# Reading a nanobody interface on a Rhizobium acetyltransferase

The surface this nanobody covers on its target, a GNAT family N-acetyltransferase from Rhizobium, combines a hydrophobic patch, charged side chains and exposed backbone where a helix runs into a loop. None of these binders has been made or assayed; structures and outcomes alike are computed.

Target: MTTLEGSKVRLRRASAEDAEARFALGRDPEISRMFGVSQADVIPMTFEAAKQWAEGHANDPHAWIIEVSGRLIGEIKFHSIHANDRRASMAIGIYDRTELNKGAGTEAIRLLLAHAFEELGLHRIAVRVLAYNERAIRAYVKCGFKVEGRERESAFVDGNWHDDVMMALLATEFGG

Starting nanobody: EVQLVESGGGLVQAGGSLRLSCVASGIDIRNAILAWYRQPPGNERDWVATINTAVLKYADSVKGRFTVSRDNAKNTLYLQMNSLEPEDTATYYCWDFLTDIWGQGTLVTVSS

Computed backbone of the complex, before any changes:
Amino acid sequence: MTTLEGSKVRLRRASAEDAEARFALGRDPEISRMFGVSQADVIPMTFEAAKQWAEGHANDPHAWIIEVSGRLIGEIKFHSIHANDRRASMAIGIYDRTELNKGAGTEAIRLLLAHAFEELGLHRIAVRVLAYNERAIRAYVKCGFKVEGRERESAFVDGNWHDDVMMALLATEFGG
Amino acid sequence: EVQLVESGGGLVQAGGSLRLSCVASGIDIRNAILAWYRQPPGNERDWVATINTAVLKYADSVKGRFTVSRDNAKNTLYLQMNSLEPEDTATYYCWDFLTDIWGQGTLVTVSS
């Protein structure tokens, strides 16, 4: 995997040495809820968990670390890759609360989309996002994603059923 | 076990041409997303070109001079390099997106 450089954000390969930075960020219950984890199920970040996370990412050929000013703030990746159909799904996680709502997520998404469409020649990128995760939905809309539907009551979080919103972007719709 | 093996590198004068080969085993290149990268001496690897089932993509620095192609019967990817410049001097690698497997590289040296 190559490094992708933006104005604020850098996407780089993970390494086992990322364990310390991941550990320092902890596991914020509100951030975890945006990924469908009930508050009662949030387990504090241990160094062993951070080490396993870093090793897992170092071994994931389709995952990038999101950096701002040399600091690890999160991750972005392709998954569910279908090379013959030239499509993949995307997932993003920002773990540093101080970088939420500052454009880092939107820039990371745009960098990976440019890589997907302009270098790899993929045709379609899809995302799945919890309906209450309005920040992520707004970021995807800013990047040109279009809603394709909802999976009704697909997540049970903090005692309530919630929908997932399905969105996608086609290569012909990407401005770059 | 996926394997990619590059060949065809060498010394060439500026303005010259070379054709690199990348023989694949363990994958069927017809359905793969395959790319050429290059690493100039003392520098990071740079993306050069990609071929997939439908499209060809080229870095701006090589457009019009380099052509990527494949021979499905030989399971081989090619990079035809024309109008070579000293700045094209690098080790050239082929790469498979899905498996993230790299070849060993083949050195291209362009003399002025």
């Amino acid at each position: 995997m190559t490094t992708l450089e933006g104005s604020k954000v850098r996407l780089r390969r993970a390494s086992a040495e990322d364990a310390e930075a991941r550990f320092a960020l902890g596991r914020d219950p509100e951030i975890s809820r945006m990924f469908g984890v009930s508050q009662a199920d949030v387990i504090p970040m241990t160094f062993e968990a951070a080490k396993q996370w870093a090793e897992g990412h170092a071994n994931d050929p389709h995952a990038w670390i999101i950096e701002v000013s040399g600091r690890l703030i999160g991750e972005i990746k392709f998954h569910s890759i279908h090379a013959n159909d030239r499509r993949a799904s995307m997932a993003i996680g920002i773990y540093d609360r101080t970088e939420l709502n500052k454009g880092a997520g939107t820039e990371a998404i745009r960098l990976l989309l440019a890589h997907a469409f302009e270098e790899l020649g993929l045709h379609r990128i899809a995302v799945r996002v919890l309906a209450y995760n309005e920040r992520a939905i707004r970021a995807y809309v800013k990047c040109g994603f279009k809603v394709e539907g909802r999976e009704r009551e697909s997540a049970f979080v903090d005692g309530n059923w919630h929908d997932d919103v399905m969105m996608a972007l086609l290569a012909t719709e990407f401005g770059g | 076990e996926v394997q990619l093996v590059e060949s065809g590198g060498g010394l060439v004068q500026a303005g010259g041409s070379l054709r690199l080969s990348c023989v694949a085993s363990g994958i069927d290149i017809r359905n793969a997303i395959l790319a050429w990268y290059r690493q100039p001496p003392g520098n990071e690897r740079d993306w050069v070109a990609t071929i997939n089932t439908a499209v060809l993509k080229y870095a701006d620095s090589v457009k019009g001079r380099f052509t990527v192609s494949r021979d499905n019967a030989k399971n081989t990817l090619y990079l035809q390099m024309n109008s070579l410049e000293p700045e094209d001097t690098a080790t050239y690698y082929c790469w498979d997106f899905l498996t993230d497997i790299w070849g060993q590289g083949t050195l291209v040296t362009v003399s002025s």

Numbering is sequential along each chain, without an antibody scheme.

## 1. Position 54

Problem: Binder A54, in CDR2, rests against target R86. What happens to binding with A to G at position 54?

Solution: Predicted binding increases, and this becomes the running best. G54 makes no steady contact, but neighbouring V55 now meets R86. Glycine's flexibility may let the loop settle differently.

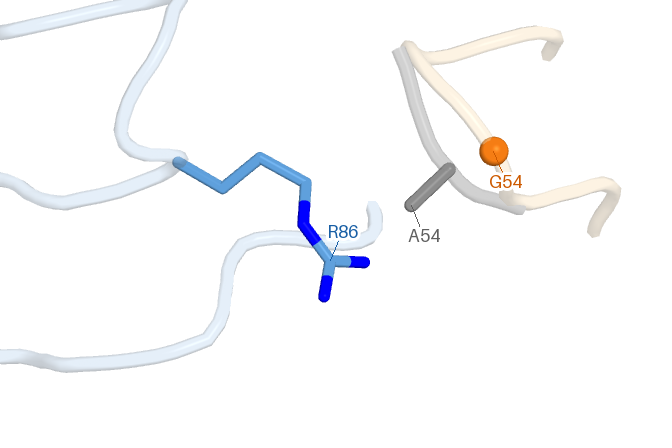
A to G at position 54 beside target R86, with old side chains gray, new ones orange and target residues blue. The close-ups each come from a single predicted structure, whose polar contacts are dashed; some don't hold up in repeat predictions, and the text doesn't count them.

## 2. Position 100

Problem: In CDR3, binder D100 forms a salt bridge with target R13, hydrogen-bonds to M1's backbone and touches P61. How does D to S at position 100 affect recognition?

Solution: Modelled recognition suffers, so D100 stays. Serine keeps only the P61 contact, probably because it is short and uncharged.

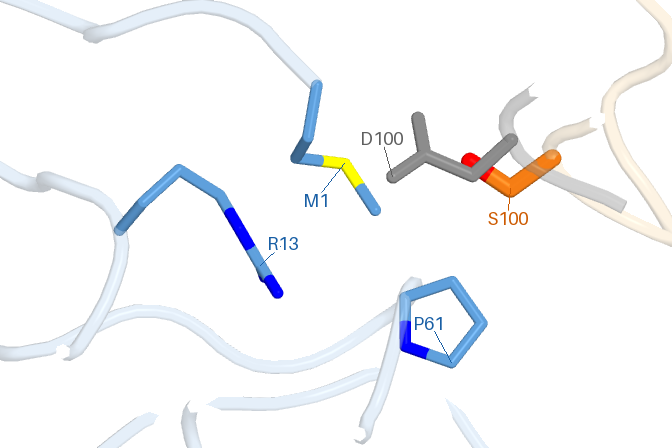
D to S at position 100, with target M1, R13 and P61.

## 3. Positions 28 and 97

Problem: Binder D28 (CDR1) has no steady contact. F97 (CDR3) nestles among target H62, F78, I81 and L120, its backbone hydrogen-bonding to H62. How would D to T at position 28 plus F to W at position 97 fare?

Solution: Likely worse than the running best, which stands. W97 adds target L122 but loses its backbone bond; binder L98 gains one to H62, and V55 leaves target R86. The larger ring may shift the binder, though neither mutation is isolated.

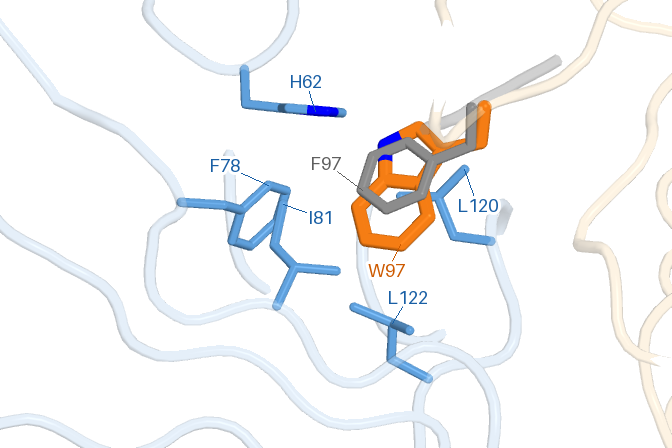
F to W at position 97, with target H62, F78, I81, L120 and L122.

## 4. Positions 30 and 97

Problem: Binder R30 (CDR1) lacks steady contacts, while F97 occupies the hydrophobic patch. Does R to E at position 30 with F to W at position 97 improve binding?

Solution: No, predicted binding worsens, and both are discarded. W97 again reaches target L122 and bonds to H62, but no longer through its backbone, which may matter.

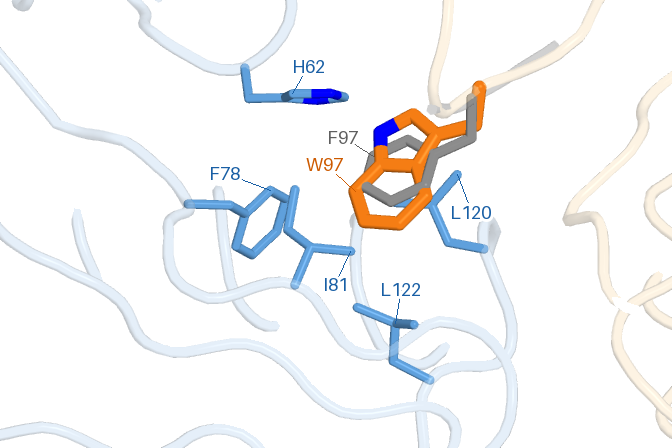
F to W at position 97 among target H62, F78, I81, L120 and L122.

## 5. Positions 33 and 100

Problem: Binder I33 (CDR1) grazes target A83, L120 and L122; binder D100 pairs with target R13. Would you expect I to L at position 33 and D to Y at position 100 to help engagement?

Solution: No, they should hinder it greatly, and neither is kept. No reliable binding pose emerges. Losing the salt bridge plausibly contributes.

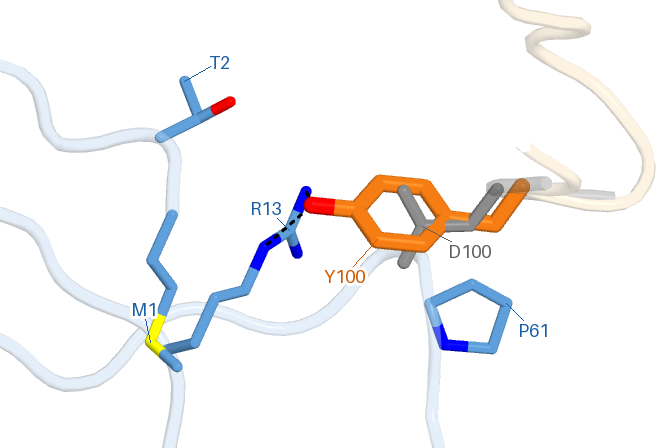
D to Y at position 100, with target M1, T2, R13 and P61.

## 6. Positions 33 and 52

Problem: Binder I33 makes only glancing contacts, whereas N52 (CDR2) touches target R86 and hydrogen-bonds to the backbone of L120 and G121. What happens with I to M at position 33 and N to L at position 52?

Solution: Predicted binding falls sharply, without a dependable pose, and the running best stands. Leucine cannot make asparagine's side-chain hydrogen bonds, although methionine may share the blame.

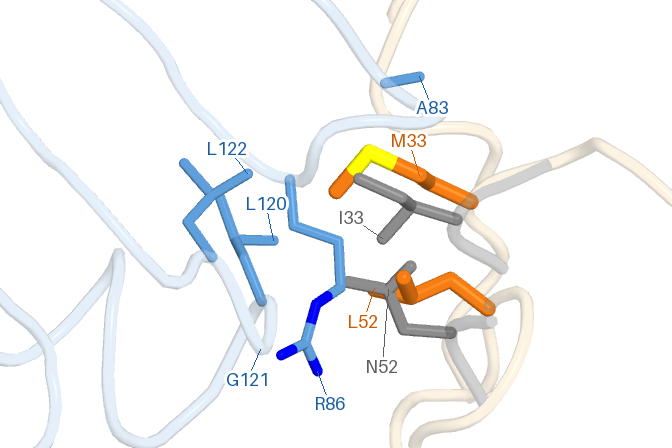
N to L at position 52 and I to M at position 33, with target A83, R86, L120, G121 and L122.

## 7. Position 30

Problem: Binder R30 has no steady target partner. How does R to E at position 30 alone affect recognition?

Solution: Predicted recognition looks essentially the same, and R30 stays. Glutamate also finds no partner, suggesting that tryptophan drives the loss in variant 4.

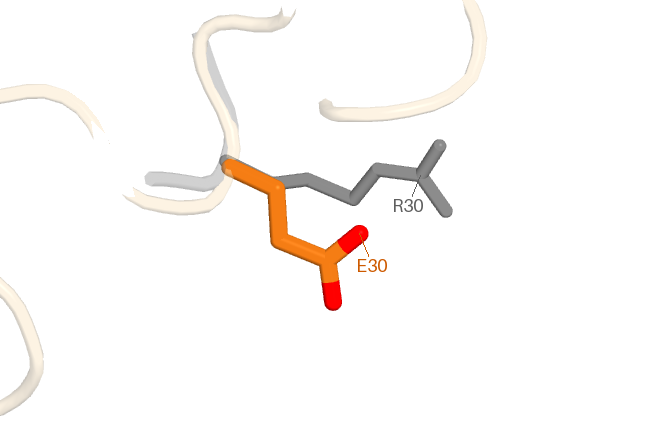
R to E at position 30, with no target residue close enough to draw.

## 8. Positions 53 and 95

Problem: Binder T53 (CDR2) brushes target R86, and binder W95 (CDR3) leans on target L120. How would T to R at position 53 with W to L at position 95 fare?

Solution: Likely far worse than the running best; the variant cannot be placed confidently and is dropped. Arginine might repel R86, but the two effects are not separated.

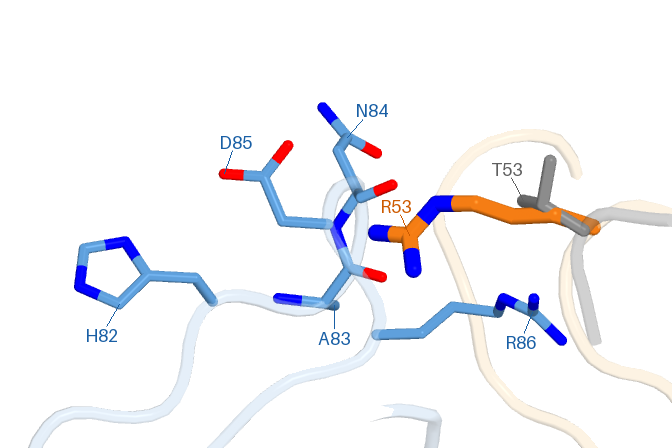
T to R at position 53, overlaid on the earlier pose beside target H82 through R86.

## 9. Positions 50 and 53

Problem: Binder T50 (CDR2) hydrogen-bonds to target E119's backbone and touches E119 and L120; binder T53 skims target R86. Does T to N at position 50 with T to E at position 53 improve binding?

Solution: No, predicted binding is far worse, with no trustworthy pose, so both threonines remain. Any attraction between glutamate and R86 seems insufficient to rescue this pair.

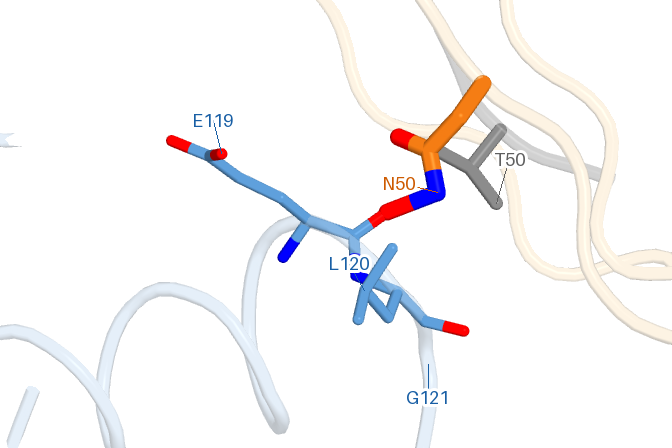
T to N at position 50, with target E119, L120 and G121.

## 10. Positions 50 and 53

Problem: The same binder threonines face target E119 and R86. Should T to I at position 50 with T to R at position 53 help engagement?

Solution: No, modelled engagement suffers greatly, no convincing pose appears, and neither is kept. Isoleucine branches like threonine but lacks its hydroxyl, one possible cause alongside the arginine.

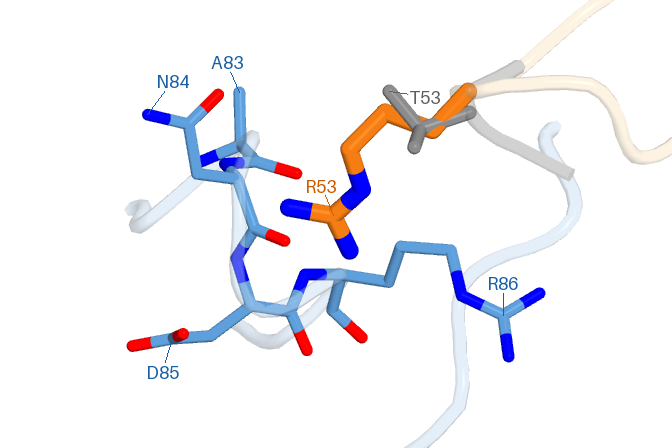
T to R at position 53, overlaid on the earlier pose beside target A83 through R86.

## 11. Position 50

Problem: Binder T50 sits against target E119 and L120. What happens with T to Q at position 50 alone?

Solution: Predicted binding drops steeply, leaving the pose uncertain, and T50 stays. Together with the asparagine and isoleucine variants, this suggests the site needs a compact hydroxyl side chain to bond to the target's backbone.

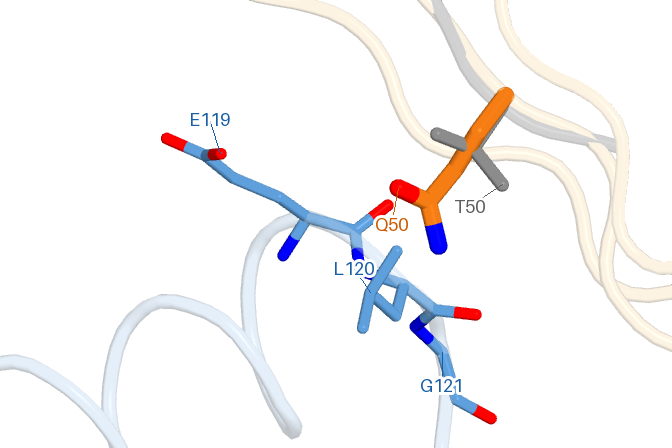
T to Q at position 50, overlaid on the earlier pose beside target E119, L120 and G121.

## 12. Positions 95 and 97

Problem: Binder W95 and F97 both touch target L120, with F97 also meeting H62, F78 and I81. How do W to L at position 95 and F to W at position 97 affect recognition?

Solution: Predicted recognition improves, and both join the running best. L95 has no steady contact, while W97 keeps phenylalanine's partners and the backbone bond to H62. Binder N52 and T53 gain packing against target G121 and R86 respectively; binder Y37 leaves target T2. Given variants 3 and 4, shrinking residue 95 may make room for the larger ring.

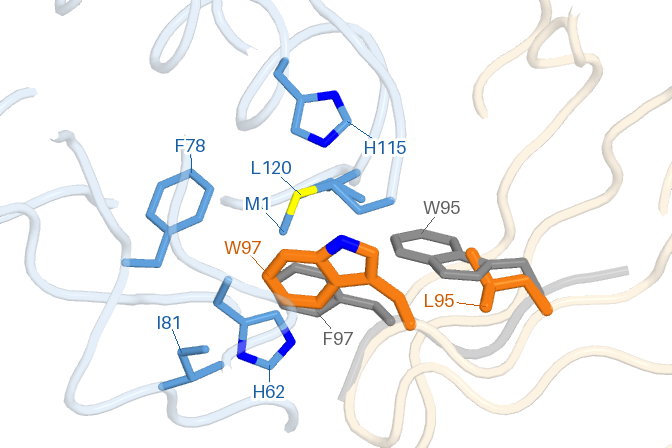
W to L at position 95 and F to W at position 97, with target M1, H62, F78, I81, H115 and L120.

## 13. Position 100

Problem: Binder D100 pairs with target R13 and touches P61. How would D to N at position 100 fare?

Solution: Likely worse than the running best, which keeps D100. Asparagine retains the P61 contact but loses the salt bridge. Its similar size points to charge as the missing feature.

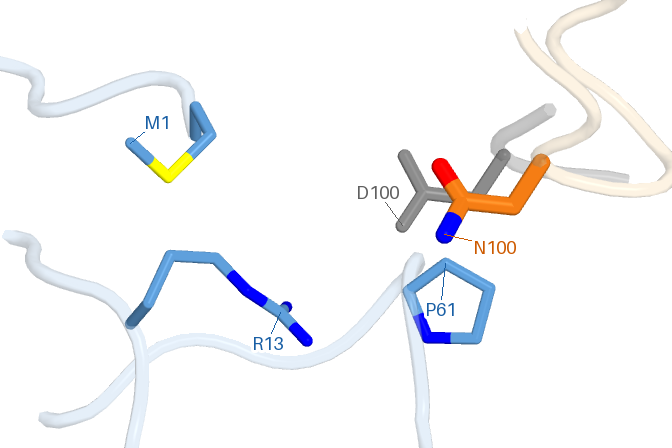
D to N at position 100, with target M1, R13 and P61.

## 14. Positions 33 and 57

Problem: Binder I33 grazes target A83, L120 and L122. Binder K57 (CDR2) bonds to target F117's backbone and lies along E118, E119 and G121. Does I to V at position 33 with K to S at position 57 improve binding?

Solution: No, predicted binding is much worse, without a credible pose, and both are dropped. Serine lacks lysine's reach and charge beside two glutamates, though valine may also contribute.

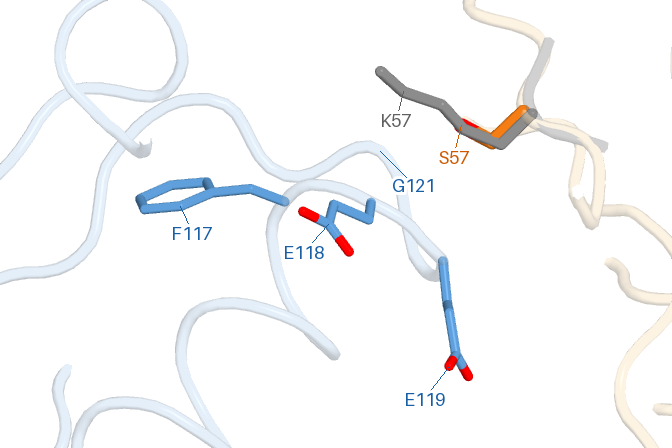
K to S at position 57, with target F117, E118, E119 and G121.

## 15. Positions 32 and 53

Problem: Binder A32 (CDR1) has no steady contact, and T53 now rests on target R86. Would you expect A to S at position 32 with T to I at position 53 to help engagement?

Solution: Yes, they should help, and both are carried forward. S32 has no steady partner, I53 touches target N84 as well as R86, and binder I33 settles against target L120. Broader packing may explain the gain, but neither mutation can claim it alone.

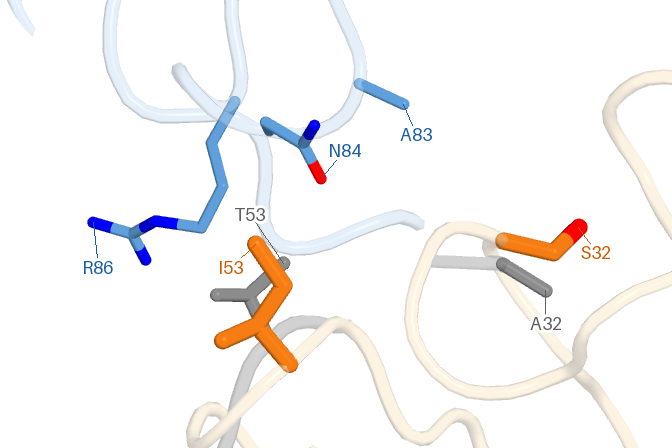
T to I at position 53 and A to S at position 32, with target A83, N84 and R86.

## 16. Position 97

Problem: Binder W97 contacts target H62, F78, I81 and L120. What happens with W to R at position 97?

Solution: Predicted binding decreases greatly, no clear pose emerges, and W97 stays. Burying a charge in this largely hydrophobic patch is probably costly.

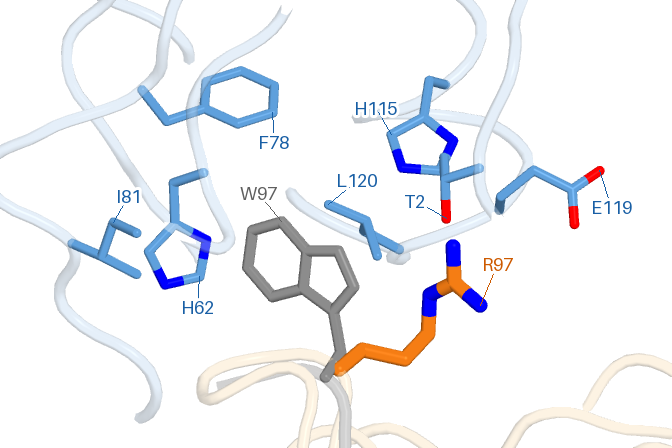
W to R at position 97, with target residues including H62, F78, I81 and L120.

## 17. Position 31

Problem: Binder N31 (CDR1) lightly brushes target A83 and N84. How does N to S at position 31 affect recognition?

Solution: Computed recognition is about unchanged, so N31 stays. Serine makes the same faint contacts, suggesting a peripheral role.

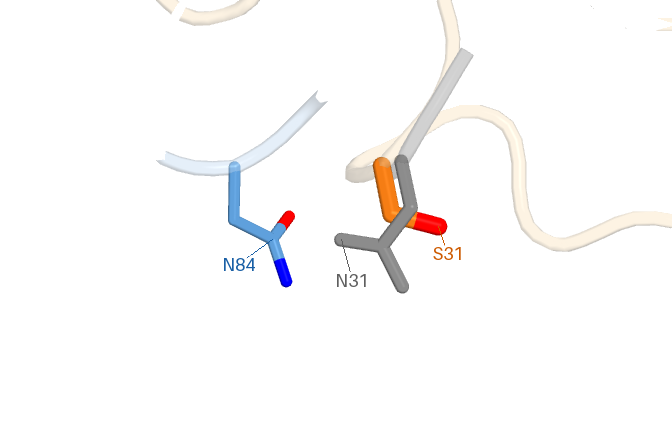
N to S at position 31 beside target N84.

## What this target wants

The best design overall is variant 15, carrying S32, I53, G54, L95 and W97. It is predicted to bind far better than the start, with moderate confidence in its interface.

Final nanobody: EVQLVESGGGLVQAGGSLRLSCVASGIDIRNSILAWYRQPPGNERDWVATINIGVLKYADSVKGRFTVSRDNAKNTLYLQMNSLEPEDTATYYCLDWLTDIWGQGTLVTVSS

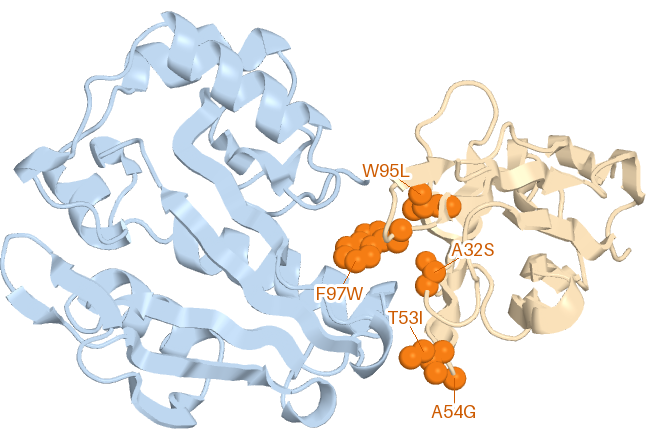
The final complex, with the target pale blue, the binder pale orange and side chains that differ from the start as orange spheres.

In CDR3, the predictions favor an aromatic residue at binder position 97 against target H62, F78, I81 and L120, with tryptophan coming out ahead only alongside L95. They also favor a negative charge at position 100, facing target R13.

In CDR2, they favor keeping T50, N52 and K57, whose polar side chains bond to the target's backbone between F117 and G121; only T50 is probed alone. Flexible G54 and hydrophobic I53, the latter introduced with S32, appear to suit the surface around target R86.

The predictions argue against lengthening residue 50, putting arginine at 97 or neutralizing 100. Charged residues at 53 and replacements for I33 also warrant caution, although those losses always involve a second mutation.